# Designing a helical minibinder against a SpoU-type RNA methyltransferase

The target was a SpoU-type tRNA/rRNA methyltransferase domain-containing protein from the bacterial candidate phyla, possibly represented here by a single domain. Its site was a largely helical surface bordered by loops, and the 91-residue minibinder lay against it with its second and third helices.

Target sequence: MHSLHFVAVNIRSAHNVGSLFRTADALGVAKIWLTGYTPTPEHAQVKKTALGAETSVPWEHVTDPIECLERLRRDGVRLVALEKADRSTDLADYVPVFPIALVLGNEVDGLTTMQIARCDEVVSIRQHGKKESLNVTIAAAIAAWGILNR

Starting binder: QNAEEFIEGTEFSAAARELAEFLLSMVEQYEKYEEEVEEEIEEVEDDEEEAEELEEEYEEVKEEFEEFEEDLEEAIKIMVDLQEKIEARRQ

Co-folded model of the target and the binder:
């Protein structure tokens, strides 16, 4: 079974979280971990944008992102950071080993070096245009889609 | 640039097209949301403070969505490239 989780690390926008739920529901993501100051479905704006997906996709809030990553690792889940870094692998070249938690960083700063260091692998999406980064929800959708459709 | 027209003009695998059309549906969601907020603002127009608060909150979300829209065309190009590379590896 190809199990994929999302781990949202300090996502700022309630709208992005709601969209992440819709993406997870559409692609069959097994669970979303909302960590740090990431808004949860208890926030009205998350509910408005998730359009019911927050009731279909299991989720859990964990105050400390590092604690969440350690729990998942102890459960045998492979931690894959979605980020541009020195050791990153292009998504097109990445060979998934399930179960996977795709770790998604803050809209402004991404993932910290400490957070990336806790991940087993780092995957990046090669872009064709001039913009340096994609919206986190779009990046998560592309990565999850690419991982699940191998 | 019109993401809907770009999607219509692009050849996708069935799975990639489903994802692209899903992402496009979020644009349609925003259009519906905008109409609902405009109606709500009109309903409270004699309460200037509440109407202004609604408009300010919407403008913040609208800016984030405009960035989402700009990213959608790039996302589609990335998906096409990724699909081609994945299929090449299966062969």
């Amino acid at each position: 079974m190809h199990s994929l989780h999302f781990v949202a690390v300090n996502i700022r926008s309630a709208h992005n979280v709601g969209s992440l739920f819709r993406t997870a529901d559409a692609l069959g993501v097994a669970k979303i971990w909302l960590t740090g100051y990431t808004p949860t479905p208890e926030h009205a704006q998350v509910k408005k944008t998730a359009l019911g997906a927050e009731t279909s996709v299991p989720w859990e809030h964990v105050t400390d992102p590092i604690e969440c990553l350690e729990r998942l690792r102890r459960d045998g889940v492979r931690l894959v950071a979605l980020e541009k870094a020195d050791r990153s692998t292009d998504l097109a070249d990445y060979v998934p080993v399930f179960p996977i938690a795709l770790v998604l960083g803050n809209e402004v700063d991404g993932l910290t070096t400490m957070q990336i260091a806790r991940c087993d692998e780092v995957v990046s999406i090669r872009q064709h245009g001039k913009k340096e980064s994609l919206n986190v929800t779009i990046a998560a959708a592309i990565a999850a889609w690419g991982i699940l459709n191998r | 640039q019109n993401a809907e027209e770009f999607i219509e003009g692009t050849e996708f695998s069935a799975a990639a097209r489903e994802l692209a059309e899903f992402l496009l549906s979020m644009v349609e969601q925003y259009e519906k949301y905008e109409e609902e907020v405009e109606e709500e603002i009109e309903e409270v127009e004699d309460d200037e403070e509440e109407a202004e608060e609604l408009e300010e909150e919407y403008e913040e979300v609208k800016e984030e969505f405009e960035e989402f829209e700009e990213d959608l065309e790039e996302a589609i190009k990335i998906m096409v490239d990724l699909q081609e590379k994945i299929e090449a590896r299966r062969q």

All structures and binding outcomes here came from computation, and none was measured. A script chose the substitutions, and each mutant was built on and compared with the working design, meaning the best one up to that point.

## Helix 3 and the target's hydrophobic surface

The first mutant was Phe68Tyr + Gln83Asp. In the starting binder, Phe68 rested on the target's Ile138 and Gln83 on its Trp145. With these substitutions, the binder was predicted to bind more strongly, and it became the working design. Both new side chains kept the same partners. Elsewhere, binder Asp81 gained a hydrogen bond to target His128, and binder Met79 left Trp145. The local contacts did not explain the gain, and neither substitution could be credited separately.

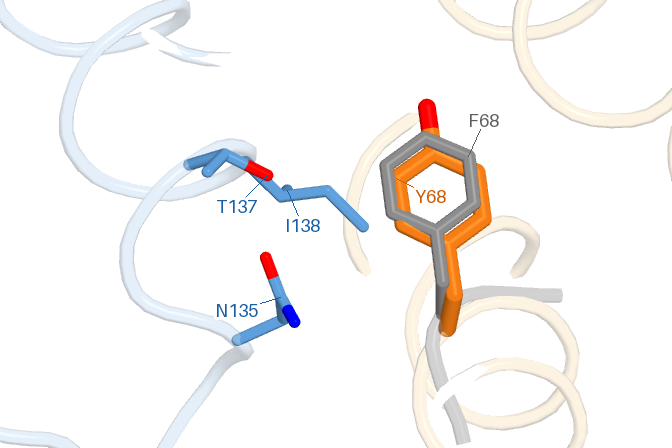
Phe68Tyr beside target Asn135, Thr137 and Ile138, with the old side chain in gray, the new one in orange and target residues in blue. These views use one predicted model apiece and draw its polar contacts as dashes; only those that persist from model to model count as bonds in the text.

Phe22Thr + Tyr68Trp changed two aromatics: Phe22 lay across target Arg22, Thr23 and Ala26, while Tyr68 touched Ile138. What the pair did, basically, was reduce predicted binding, so it was dropped. Thr22 reached only Ala26, Trp68 added target Thr137, and binder Asp81 lost its bond to His128. A short threonine probably could not cover the surface that a phenyl ring had, although the bulkier tryptophan may also have been responsible.

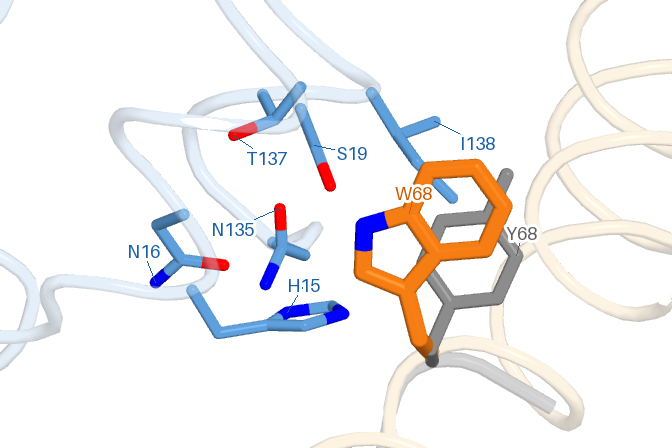
Tyr68Trp with target His15, Asn16, Ser19, Asn135, Thr137 and Ile138.

Next came Leu82Asn, at a leucine nestled against target Leu91, Ala92 and Trp145. It hurt binding in the model and was discarded. Asn82 hydrogen-bonded to the Ala92 backbone and still touched Trp145, but it lost Leu91, and binder Arg89 lost its salt bridge to target Asp93. Burying an amide costs its interactions with water, and one new hydrogen bond was likely poor payment for the lost hydrophobic contact.

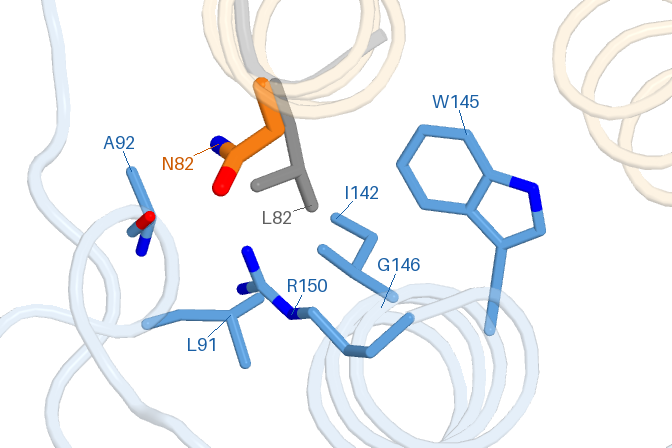
Leu82Asn among target Leu91, Ala92, Ile142, Trp145, Gly146 and Arg150.

## The rim around target Trp145 and Asn149

Ala15His enlarged a helix 2 residue that only grazed target Trp145 and Asn149. With the histidine in place, computed affinity held about steady, and Ala15 stayed. The binder's new histidine leaned on Asn149 and hydrogen-bonded to Trp145 through backbone. There was apparently room for a ring here, but little reward for it.

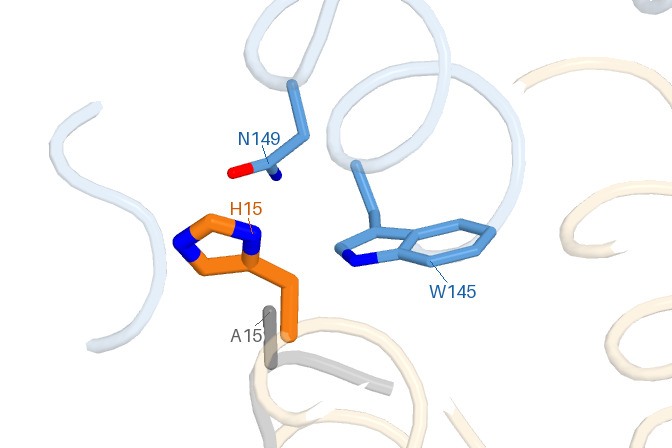
Ala15His next to target Trp145 and Asn149.

Ile86Leu + Arg89Leu altered the end of helix 3. Ile86 skimmed target Gly146, Asn149 and Arg150, while Arg89 formed a salt bridge with Asp93, bonded to the Ala92 backbone and sat near the like-charged Arg150. The predicted effect on binding was essentially none, and the pair was not kept. Leu86 settled against Gly146 and Arg150, whereas Leu89 merely brushed Arg150. Better packing and less repulsion may have offset the lost polar contacts.

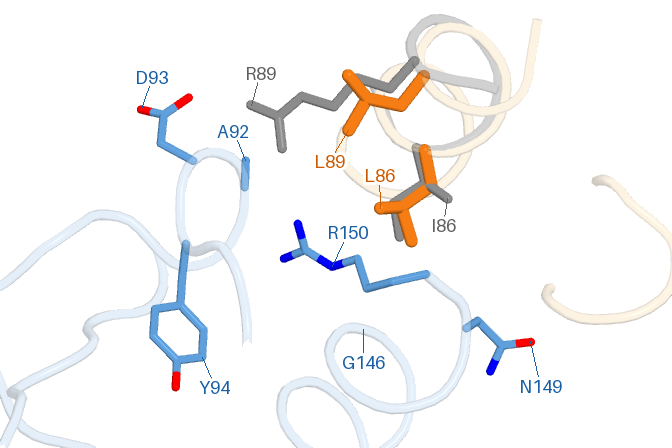
Ile86Leu + Arg89Leu with target Ala92, Asp93, Tyr94, Gly146, Asn149 and Arg150.

Ala15Ser returned to the alanine at the edge of target Trp145 and Asn149. Carrying it, the binder showed improved predicted binding and became the working design. Ser15 hydrogen-bonded to both residues. Since histidine had brought no gain, the likely advantage was a compact hydroxyl placed just where these partners could reach it.

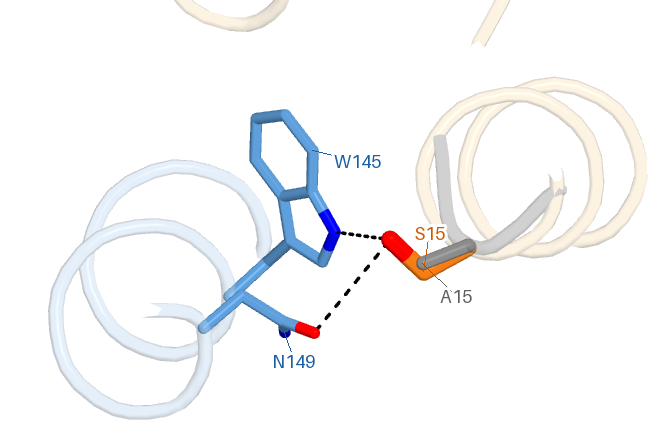
Ala15Ser next to target Trp145 and Asn149.

Ile86Leu was then tested alone, with Ile86 now resting on target Trp145. So substituted, the binder was expected to bind about as strongly as before, and isoleucine stayed. Leu86 lay against target Arg150 instead, apparently trading one contact for another of similar worth.

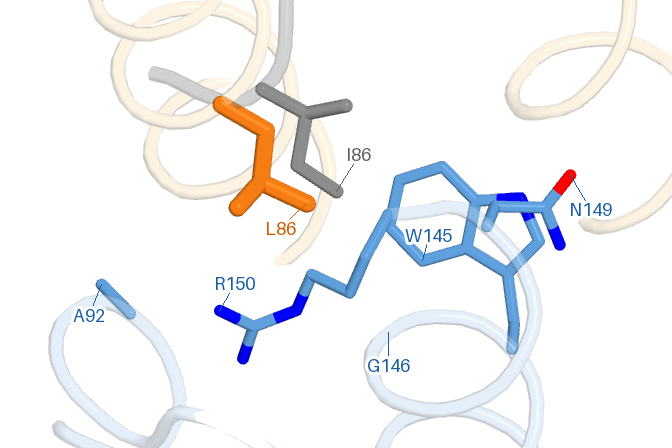
Ile86Leu with target Ala92, Trp145, Gly146, Asn149 and Arg150.

## Outer positions and the polar face near target His15

Gly9Asn changed a helix 1 residue with no consistent target contact. It basically left modelled binding as it was and was not adopted. Asn9 found no partner either, consistent with a position outside the interface.

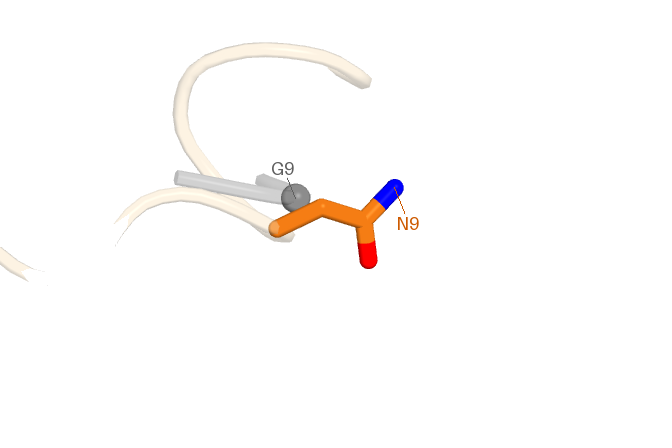
Gly9Asn, with no target residue near enough to be drawn.

Next, consider Val61Ala + Arg89Ala. In the working design at this stage, Val61 had no persistent target contact, and Arg89 only sat near the positive charge of target Arg150. The pair helped predicted binding and was carried forward. Ala61 tucked against target His15, Ala89 made no lasting contact, and binder Glu64 moved its hydrogen bond from target Ser13 to Asn16.

A smaller residue at 61 may have let the helix settle closer. Removing Arg89 may have eased repulsion, though its earlier replacement by leucine, alongside Ile86Leu, had brought no gain. Neither alanine was tested alone.

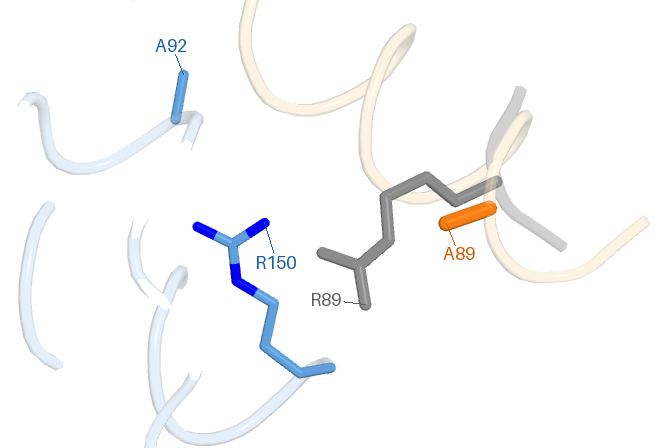
Arg89Ala near target Ala92 and Arg150.

Glu67Ser shortened a side chain that formed a salt bridge with target Lys131 and touched Asn135. Predicted affinity stayed roughly level, so Glu67 was retained. Ser67 scarcely reached either partner. The bridge was probably worth little, as is common where water competes for the charges, and binder Asp71 offered Lys131 another acidic partner.

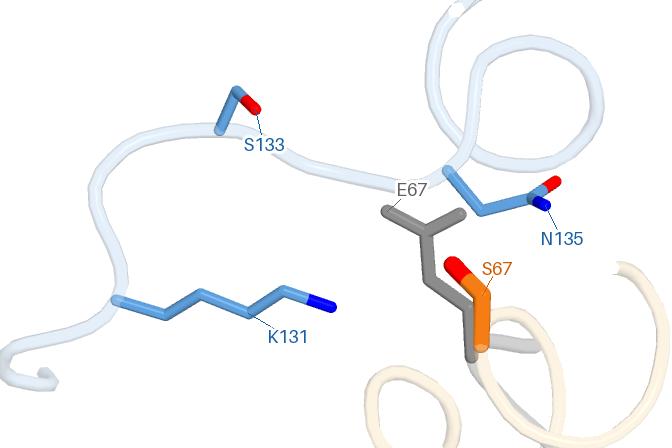
Glu67Ser with target Lys131, Ser133 and Asn135.

Gln29Glu put a charge on a residue that hydrogen-bonded to target Arg22 and lay against both it and Leu51. In summary, computed binding moved in neither direction, and Gln29 stayed. Glu29 touched both residues but lost the hydrogen bond and formed no salt bridge, while binder Glu57 switched its bond from target Gln45 to His43. Simply placing an acid near an arginine was apparently not enough.

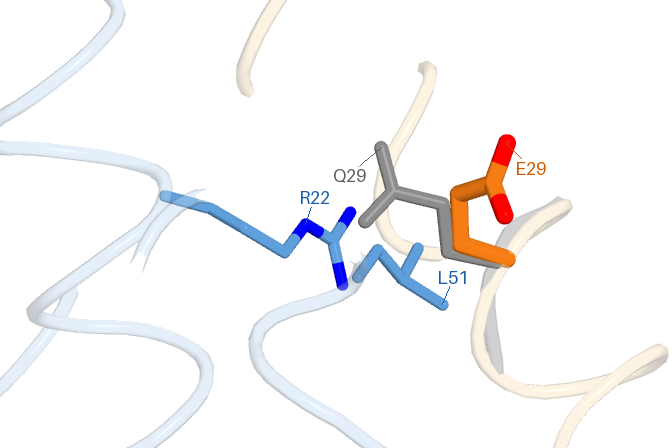
Gln29Glu beside target Arg22 and Leu51.

Tyr33Phe + Asp83Gln removed a hydroxyl and restored the original residue at 83. Tyr33 touched target His15, Gln45, Lys48 and Thr49 and hydrogen-bonded to Gln45, while Asp83 lay on Trp145. Relative to the working design, this mutant was impaired in predicted binding and was set aside. Phe33 kept only His15 and Lys48, whereas Gln83 still touched Trp145. The missing hydroxyl was a plausible cause, but the reversion at 83 could have contributed.

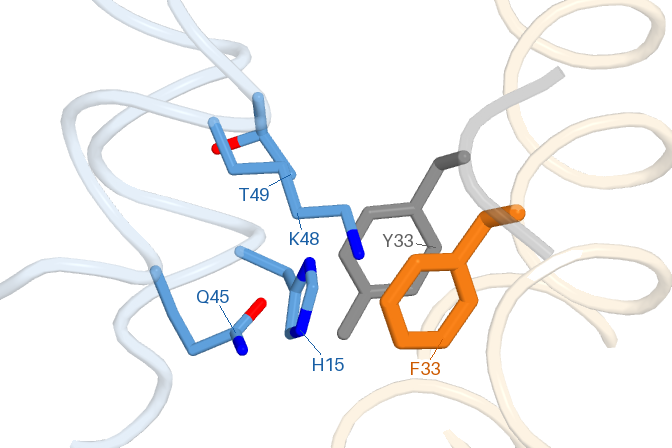
Tyr33Phe among target His15, Gln45, Lys48 and Thr49.

Glu40Ala + Glu57Tyr replaced two acids: Glu40 formed a salt bridge with target Lys48, and Glu57 hydrogen-bonded to Gln45. With both changed, the binder was predicted to bind less strongly, and the glutamates stayed. Ala40 lost touch with the target, and Tyr57 lay against His43 and Gln45 without a hydrogen bond. Aromatic packing seemingly could not replace the polar interactions, though the cost could not be divided between the two positions.

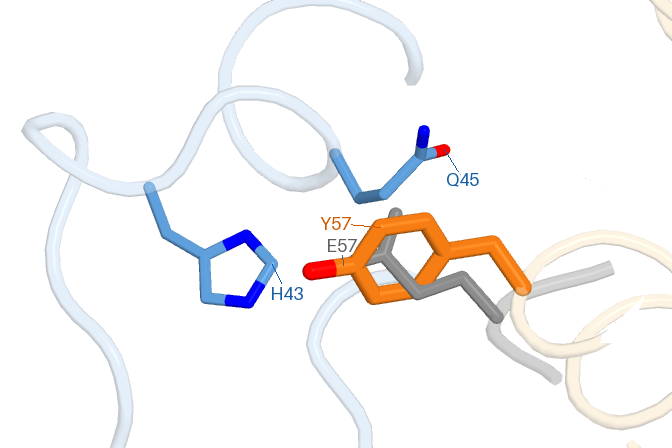
Glu57Tyr beside target His43 and Gln45.

## The end of helix 3 and neighboring interface patches

Arg90Met replaced an arginine that hydrogen-bonded to the backbone of target Asn149. Its effect was to reduce modelled binding, and it was rejected. Met90 made no stable contact, binder Lys85 lost its salt bridge to target Asp93, and binder Ala75 came off Ile138. Methionine's side chain cannot donate that hydrogen bond, which had probably helped pin down the end of the helix.

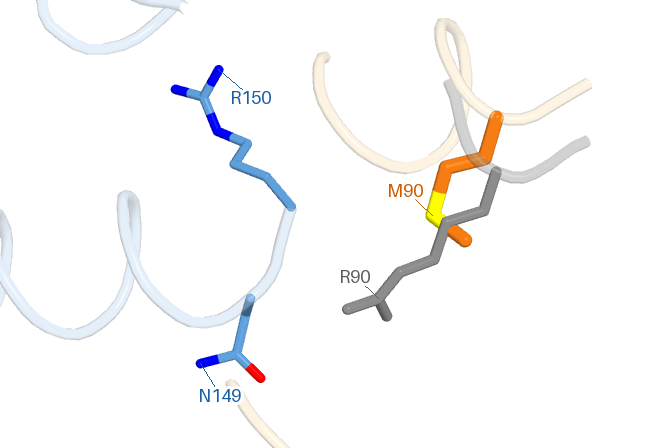
Arg90Met near target Asn149 and Arg150.

Now take Tyr33Phe + Ile86Leu. Tyr33 held its hydrogen bond to target Gln45 and its contacts with His15, Lys48 and Thr49, while Ile86 touched Trp145 and Arg150. The combination hurt predicted binding and was not kept. Phe33 touched only Gln45 and Leu86 only Arg150, and the binder's Glu57, Ala61 and Glu64 each lost an interaction. Because Ile86Leu alone had been neutral in an earlier design, and both mutants containing Phe33 fared worse, the lost hydroxyl was the likelier cause.

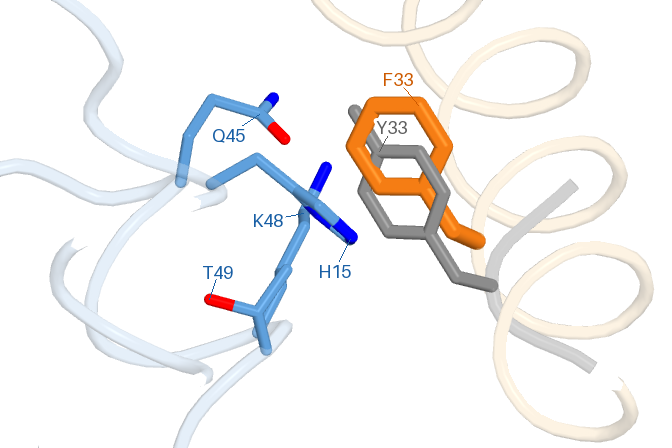
Tyr33Phe with target His15, Gln45, Lys48 and Thr49.

Met79Leu changed a residue that rested on target Ile142. With leucine there, predicted affinity rose, and this mutant became the working design. Leu79 packed against target Trp145, and binder Ser15 now bonded to that tryptophan through backbone. Methionine had wandered between Ile142 and Trp145 in earlier models, so the less flexible, branched leucine may have fitted the indole more reliably.

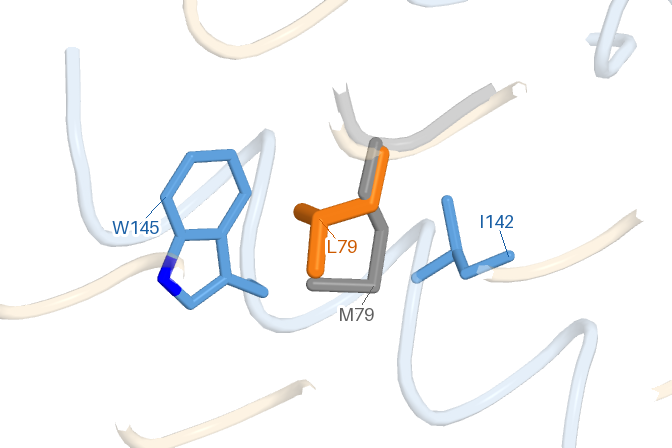
Met79Leu with target Ile142 and Trp145.

Ile86Leu was tried in this new background, where Ile86 touched target Trp145 and Arg150. The net result was no appreciable change in computed binding, so isoleucine remained. Leu86 kept both contacts, again suggesting that this spot accepted either isomer.

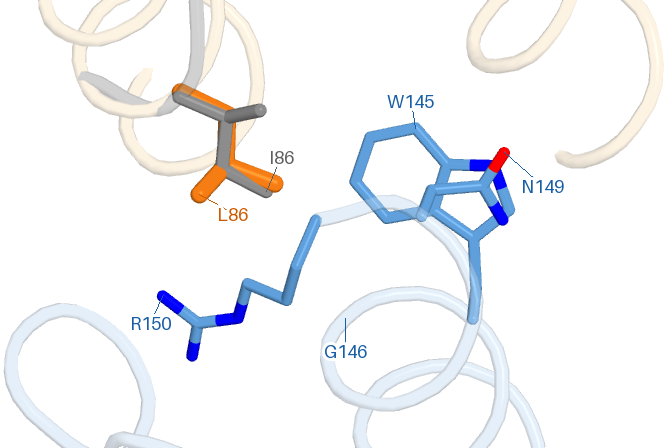
Ile86Leu beside target Trp145, Gly146, Asn149 and Arg150.

## The whole interface

The best design carried Ala15Ser + Val61Ala + Phe68Tyr + Met79Leu + Gln83Asp + Arg89Ala. It was predicted to bind far better than the starting binder, and its interface was modelled with confidence.

Final binder: QNAEEFIEGTEFSASARELAEFLLSMVEQYEKYEEEVEEEIEEVEDDEEEAEELEEEYEEAKEEFEEYEEDLEEAIKILVDLDEKIEAARQ

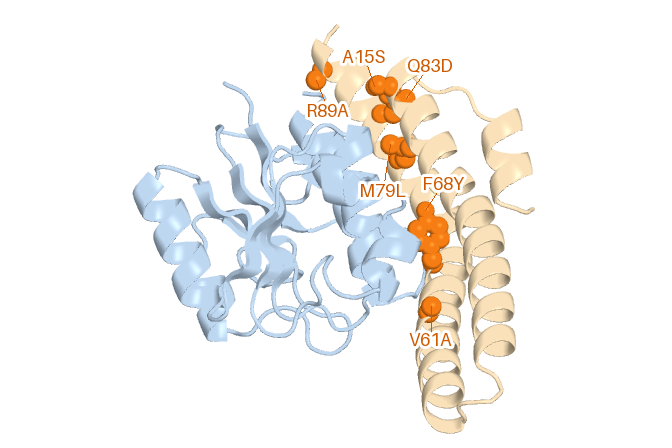
The final complex, with the target in pale blue, the binder in pale orange and the side chains that differ from the start as orange spheres.

The predictions favored hydrophobic coverage of target Trp145 and its neighbors, with leucine at binder positions 79 and 82 and either isoleucine or leucine at 86. Binder Leu19 and Ile78 extended that surface, and Asp71 and Glu74 bonded to the target loop from His128 to Asn135, though none of these was varied. On evidence from paired substitutions only, the models also preferred Phe22 over target Arg22, Thr23 and Ala26, Tyr68 on Ile138 together with Asp83, and alanines at 61 and 89.

Around that core, the predictions favored well-placed hydrogen-bonding groups on the binder: a small serine at 15 and arginine at 90 for target Asn149, and probably the Tyr33 hydroxyl for Gln45. The substitutions tried at binder positions 9, 29 and 67 mattered little. The changes to avoid, by these predictions, were a polar residue such as asparagine at 82, losing the hydrogen-bond donor at 90 or 33, replacing Glu40 and Glu57 together, and shrinking Phe22 while enlarging Tyr68.